# Shaping a minibinder against YbeY

## The starting design

The starting design is a 75-residue minibinder directed at the bacterial endoribonuclease YbeY.

Target sequence: MLKINFNKRVKCSWTSGRIKKVFNIISSRIKISGELEINIVGEKEIKDLNFRYRKKNKVTDVLSFAWQEDSVVKTKNLGQIYICYPQIERQAKEFKVLVEEEFVRMLTHGFLHIIGYNHEKNKDAKKMFKIQEEVVGEVFKN

Starting binder sequence: MLRLVDKYLLRAFLKFDGVPVAVYEPDSDEPEEVLIIVYDEDGDILAEYRAEVDDPFAEAYEAALEAYERWVREQ

The two are predicted to dock like this:
């Protein structure tokens, strides 16, 4: 069972309930359990994180952090996703797609990376594509 | 401990005439390079291209379009 800890630090239409609905749809395709932290943040916070961890002093759209166990510590923590809503809005406008569609796509992609999907393997790339696009399609068919 | 996932970051996912085209940042090195993949509807790779860019965010759309147009010419 996937437990979602949700934090929102900018004004947007996403709620804890909406995020959990997205992850229920993801969980229907991927059997995974553990805890995940989702942070919707602004430009200043993500720029600070991007500089700290990537040494790039600029805004980005998503930063995903995966837990790596060592030989001493075991945890149910899967990791953390930070998603910059203003940047998602800008790139959705540039790409001429719905903001909420772009948000779900980027969130899903970030999660797949956290749980170990790796685009370098051809089989994983196709599976990531299918899961990503199926989740986006299902979230918005209503 | 938490570690950044920093490979194959998705920078754009676009469709040109129904054809999916994705732009990835394969590594966090500078100068920046993007990987562009043209997919079919089932997620199989039809073509792969690489482009050197100054800013993956500002150039992702143009890189995807150029790769799509190249793929079309090669059909």
């Amino acid at each position: 069972m996937l437990k979602i800890n949700f934090n929102k630090r900018v004004k947007c239409s996403w709620t804890s309930g909406r995020i959990k609905k997205v992850f229920n749809i993801i969980s229907s395709r991927i059997k995974i359990s553990g805890e995940l932290e989702i942070n919707i943040v602004g430009e200043k916070e993500i720029k600070d994180l991007n500089f700290r961890y990537r040494k790039k002093n600029k805004v980005t759209d998503v930063l995903s952090f995966a837990w790596q166990e060592d030989s001493v510590v075991k945890t149910k923590n899967l990791g953390q996703i930070y998603i910059c809503y203003p940047q998602i809005e800008r790139q959705a406008k540039e790409f001429k797609v719905l903001v909420e569609e772009e948000f779900v796509r980027m969130l899903t992609h970030g999660f797949l990376h956290i749980i170990g999907y790796n685009h370098e393997k051809n089989k994983d790339a196709k599976k990531m594509f299918k899961i990503q696009e199926e989740v986006v399609g299902e979230v918005f068919k209503n | 401990m938490l570690r950044l996932v920093d490979k194959y970051l998705l920078r754009a996912f676009l469709k040109f005439d129904g054809v999916p085209v994705a732009v990835y940042e394969p590594d966090s090195d500078e100068p920046e390079e993007v990987l562009i993949i043209v997919y079919d509807e089932d997620g199989d790779i039809l073509a792969e291209y690489r482009a050197e860019v100054d800013d993956p965010f500002a150039e992702a759309y143009e890189a995807a379009l150029e790769a799509y147009e190249r793929w079309v010419r090669e059909q």

All structures and outcomes here come from computational prediction, and none has been tested in the laboratory.

The binder's first strand lies along a strand of YbeY, with M1, R3 and V5 making backbone hydrogen bonds to the target's Q68, A66 and S64. Between them, binder L2 and L4 reach into largely aromatic patches. The second strand presents L10, A12, F13 and L14 to the target's helices, while acidic binder residues pair with nearby lysines and arginine R54 of YbeY.

## The paired strands and the target's histidines

The first candidate carries V5I and I37R, and the modelled interface improves. Binder I5 keeps the backbone bond to target S64 and the contact with H113, and its extra carbon reaches A66. At position 37, isoleucine only grazes target H119, whereas arginine donates a hydrogen bond to its backbone. Either change could explain the gain, and both are carried forward.

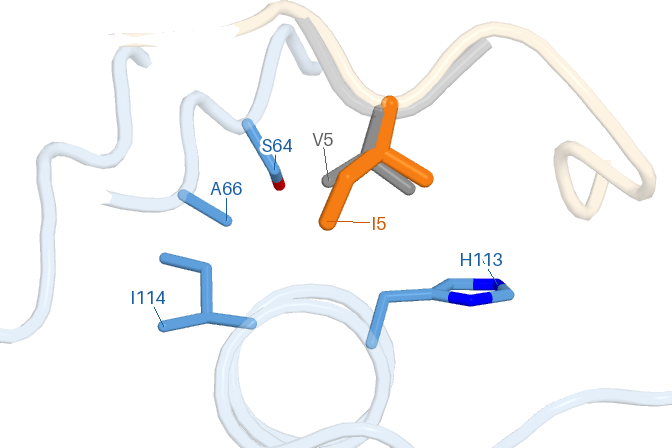
V5I beside target S64, A66, H113 and I114, with the old side chain in gray, the new one in orange and target residues in blue. Each close-up shows one of several predicted models, with close polar atoms joined by dashes; some don't hold up in repeat predictions, and the text doesn't count them.

Adding L2M and F57Y is predicted to be neutral. Binder M2 stays against target F65, W67 and G79, trading Q80 for N77. In the binder's helix, Y57 gains a hydrogen bond to target T60 but gives up the phenylalanine's contacts with D61 and Q87. These exchanges may roughly cancel, and the best design so far is unchanged.

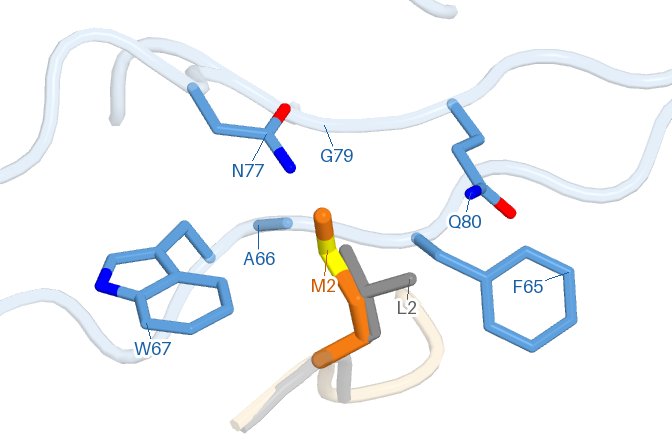
L2M among target F65, W67, N77, G79 and Q80.

With R3K and Y8W, predicted affinity rises. Binder K3 retains the backbone pairing with target A66, although the arginine's hydrogen bond to Q68 goes. W8 lies against target H119 and E120 as tyrosine did, and adds a backbone hydrogen bond to H119, while binder R37 gains one to the backbone of E120. The broader indole ring may suit this loop, but its effect is not separated from that of K3. Both substitutions join the best design so far.

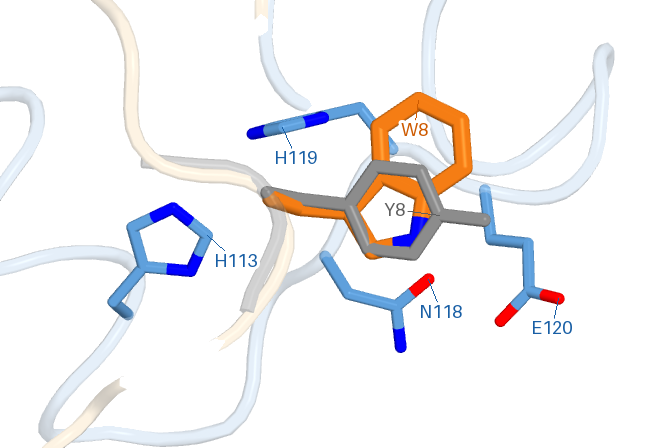
Y8W next to target H113, N118, H119 and E120.

## The second strand and the charged rim

The combination of L10F and E25K is predicted to be strongly deleterious. Binder F10 keeps the leucine's contacts with target M106 and H109 and adds R105, though the ring may crowd the site. The clearer loss is at binder position 25, where glutamate forms salt bridges with target R54 and K56. Lysine finds no lasting partner and is probably repelled by that positive patch.

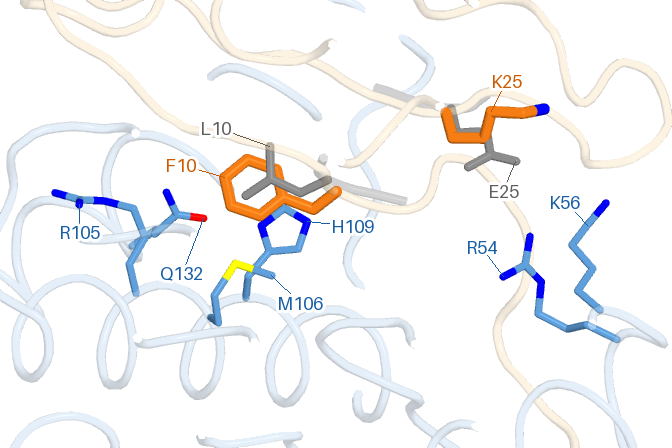
L10F and E25K, with target R54, K56, R105, M106 and H109.

For the loop substitutions D42Q and D55H, the predicted effect is negative. Binder residue 42 only skims target K126, F129 and K130 in either form, while H55 loses the aspartate's salt bridge to target K58. Both changes remove negative charge near lysines, a plausible reason for the decline.

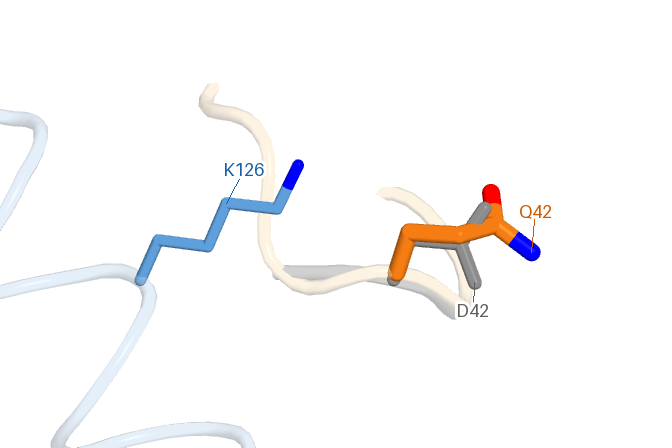
D42Q near target K126.

Next come F13I and I45V, and the modelled interface deteriorates sharply. The binder can no longer be placed reliably, so there are no new contacts to read. In the best design so far, F13 rests against target R105, F129 and E133, and I45 touches N122. Both replacements are smaller, and losing the aromatic ring may leave the larger gap.

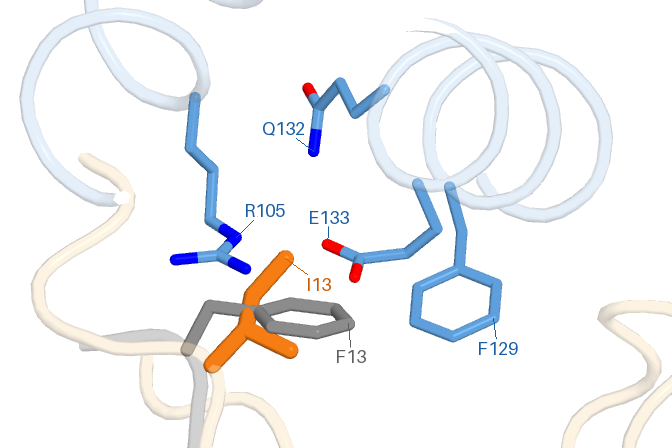
F13I with target R105, F129, Q132 and E133.

## Aromatic patches on the target

Predicted affinity falls steeply with K3E and L4F. Binder E3 preserves the backbone bond to target A66, and F4 meets the same Y53, R54, L63 and F65 as leucine. Farther away, binder W8 and R37 lose hydrogen bonds to target H119 and E120. A bulky ring could be shifting the binder, but the charge reversal may also matter, and the local contacts do not settle it.

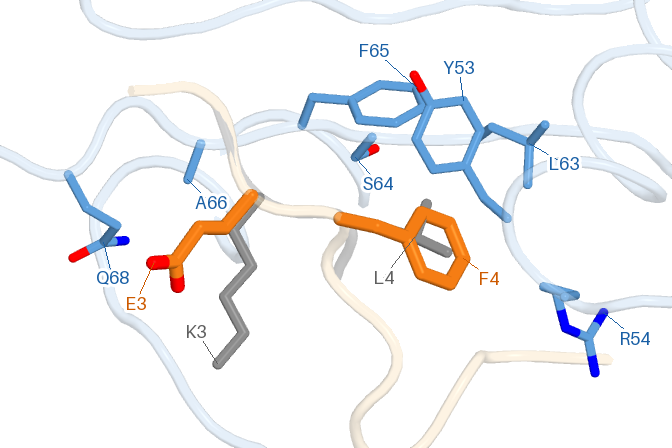
K3E and L4F, with target Y53, R54, L63, F65, A66 and Q68.

F13Y together with I45L is predicted to be harmful. Binder Y13 keeps the contacts with target R105, F129 and E133, and L45 still touches N122. Their surroundings shift, however: binder L10 leaves target M106, and target F129 exchanges binder P20 for L10 and A22.

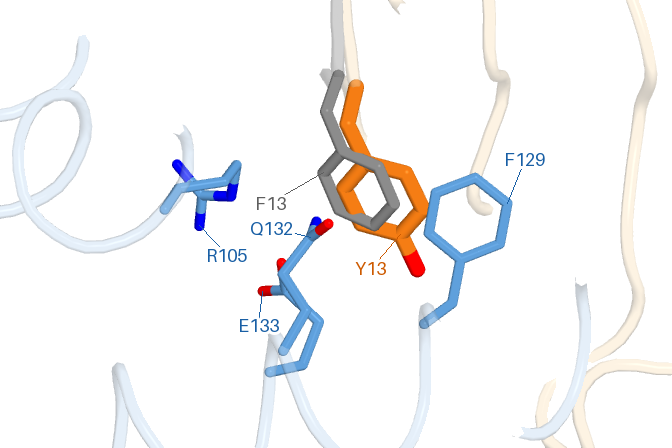
F13Y beside target R105, F129, Q132 and E133.

When F13Y is paired with M1Y instead, the modelled interface again deteriorates. Binder Y1 retains the backbone bond to target Q68 and adds a side-chain contact there. The rearrangement around target F129 recurs, which suggests that the hydroxyl of Y13 fits poorly, although F13Y is never tried alone.

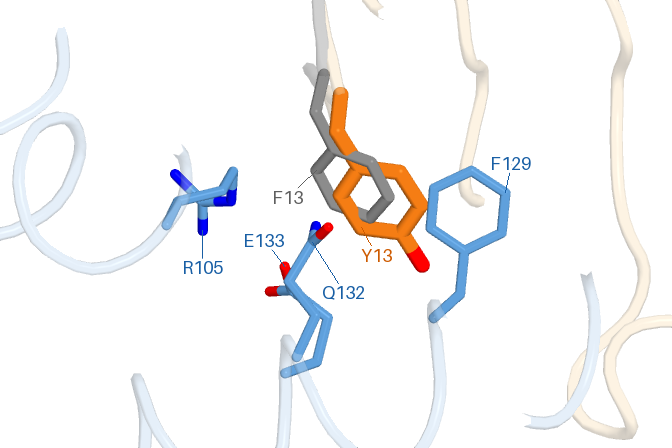
F13Y, from the candidate also carrying M1Y, with target R105, F129, Q132 and E133.

## The binder's N-terminal segment

L4F and I5Q have a strongly negative predicted effect. Binder F4 now misses target Y53. Q5 keeps its backbone bond to target S64 but loses the side-chain contact, placing a polar amide where isoleucine lay against A66 and H113. Binder W8 also loses its backbone bonds to target H113 and H119. Both candidates containing F4 fare much worse, hinting that this pocket is sized for leucine.

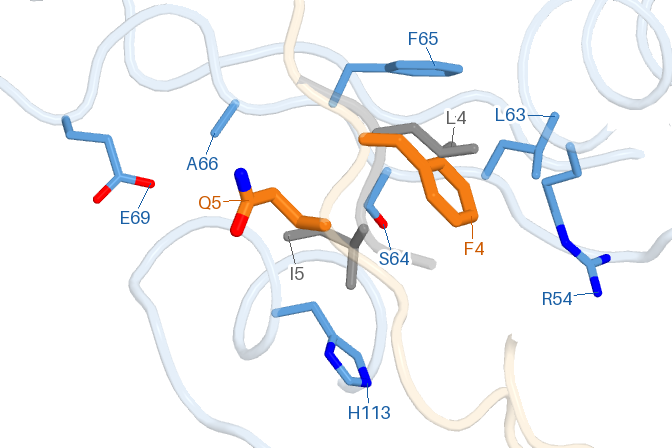
L4F and I5Q, with target R54, L63, S64, F65, A66 and H113.

The candidate with L2P and I5V is predicted to be very harmful. Binder V5 touches the same target residues as isoleucine, but P2 retains only W67, abandoning F65, G79 and Q80. Proline is short and suits a regular strand poorly. Since valine already occupies position 5 in the starting design, proline seems the likelier cause of so large a drop.

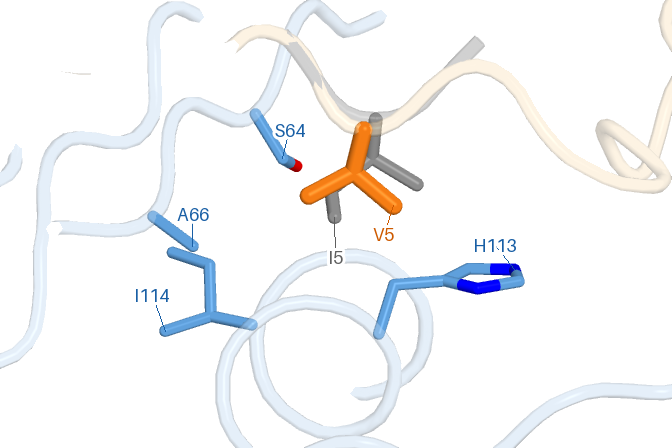
I5V beside target S64, A66, H113 and I114.

Introducing M1R and W8P makes predicted affinity fall. Binder R1 holds the same backbone bond to target Q68 as methionine. P8 still touches target H119 and E120 and adds N118, but the backbone hydrogen bonds to H113 and H119 disappear. Proline has no amide hydrogen and much less surface than tryptophan, which may account for the result.

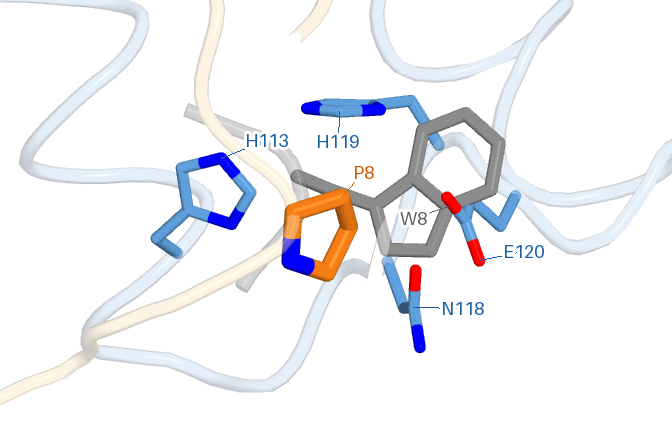
W8P with target H113, N118, H119 and E120.

L2T and K3D are predicted to be highly deleterious. Small, polar T2 merely brushes target A66 and W67, leaving the leucine's patch mostly uncovered. Binder D3 keeps its backbone bond to target A66 but no longer lies against Q68. The strand appears to loosen, as binder M1 loses its bond to target Q68 and L4 withdraws from Y53 and L63.

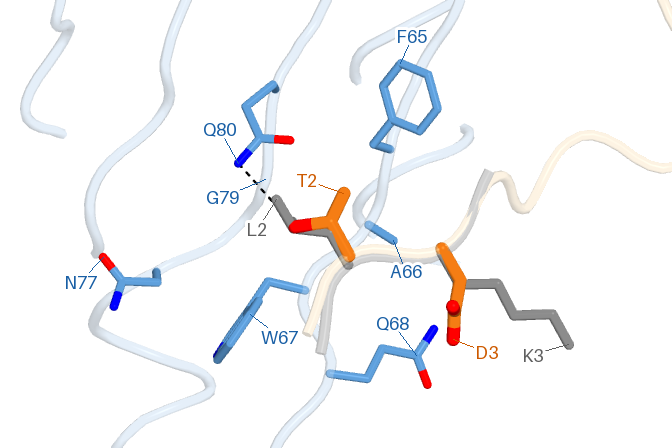
L2T and K3D, with target F65, A66, W67, Q68, G79 and Q80.

## Around the target's F95 and R54

With A12L and D55G, the modelled interface deteriorates greatly, and no dependable binding arrangement emerges. Binder A12 sits directly against target F95, where leucine may simply lack room. Glycine removes the side chain that pairs with target K58 and could make the binder's loop more flexible. Without a reliable structure, both explanations remain tentative.

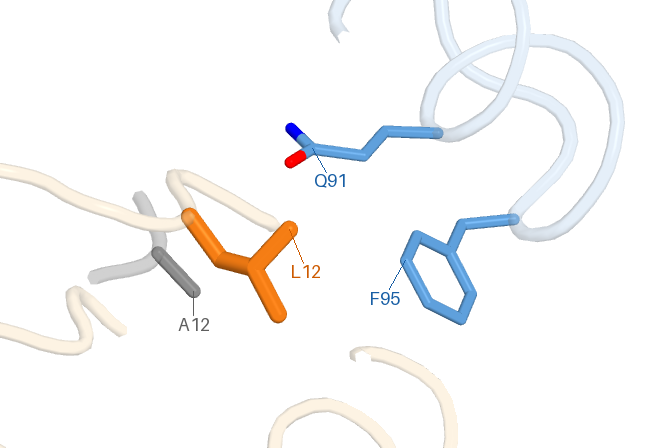
A12L next to target Q91 and F95.

The pairing of L9Q and P26K is predicted to be beneficial. Binder residue 9 exchanges a glancing contact with target R54 for equally faint ones with V62, H109 and H113, and residue 26 has no persistent target contact in either form. The effect seems indirect. Binder D6 gains a salt bridge to target R54, S28 settles against that arginine, and L10 reaches R105. These gains may outweigh the lost salt bridge from binder E25 to target K56 and the lost hydrogen bonds from W8 to H119 and R37 to E120. Both substitutions are kept.

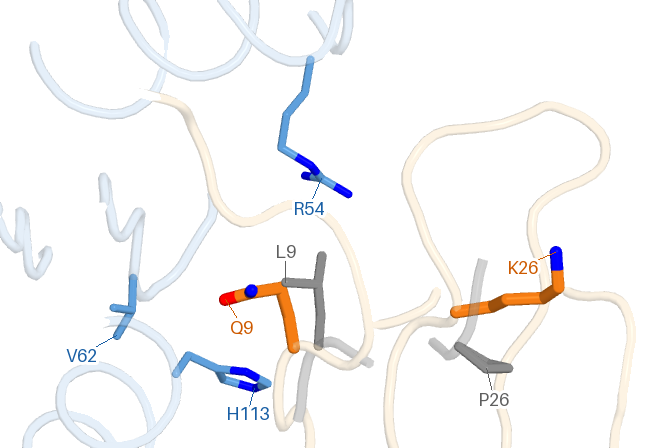
L9Q and P26K, with target R54, V62 and H113.

On this new background, L14F and E41W make predicted affinity fall markedly. Binder F14 touches target F95 as leucine did, and W41 is as marginal to target F129 as glutamate was. However, binder Y61 loses F95, F57 loses Q87 and D6 loses its salt bridge to R54. The larger ring at 14 may displace the binder's helix, though a role for W41 cannot be excluded.

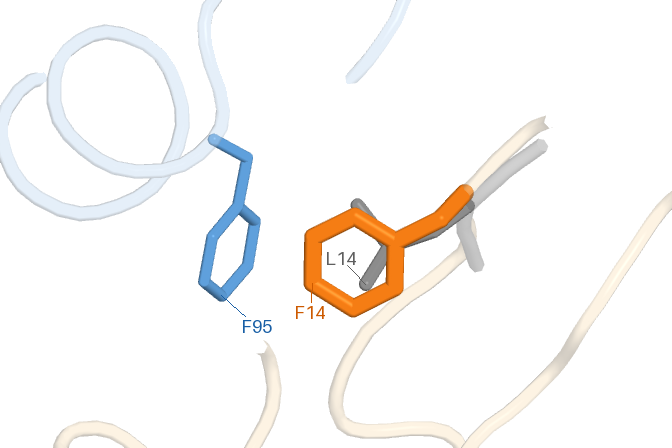
L14F against target F95.

## The final design

The best design overall carries R3K, V5I, Y8W, L9Q, P26K and I37R. Its interface is modelled with confidence, and its predicted binding is far better than that of the starting design.

Final binder sequence: MLKLIDKWQLRAFLKFDGVPVAVYEKDSDEPEEVLIRVYDEDGDILAEYRAEVDDPFAEAYEAALEAYERWVREQ

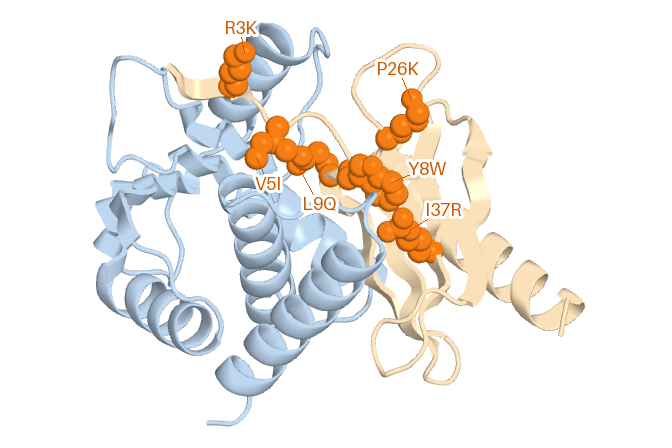
The final complex, with YbeY in pale blue, the binder in pale orange and side chains that differ from the start as orange spheres.

## What YbeY wants from a binder

The predictions favor an intact first strand paired with target S64, A66 and Q68. That strand does best with a long hydrophobic side chain at binder position 2, leucine at 4 and isoleucine at 5. Lysine or arginine serves at 3, whereas both candidates with an acid there do badly.

On the second strand, the models favor tryptophan at 8 against the target's H119 loop, leucine at 10 and phenylalanine at 13 against target F129. Alanine at 12 and leucine at 14 suit target F95. Around this core, binder R37 supplies a hydrogen bond to the backbone of target H119, and acidic residues such as binder D6, E25, E32 and D44 complement the target's positive rim.

The changes to avoid are proline at 2 or 8, extra bulk at 4, 12 or 14, replacement of F13, and loss of negative charge facing target R54, K56 and K58. Because every candidate changes a pair of residues, these preferences are inferences from combined effects.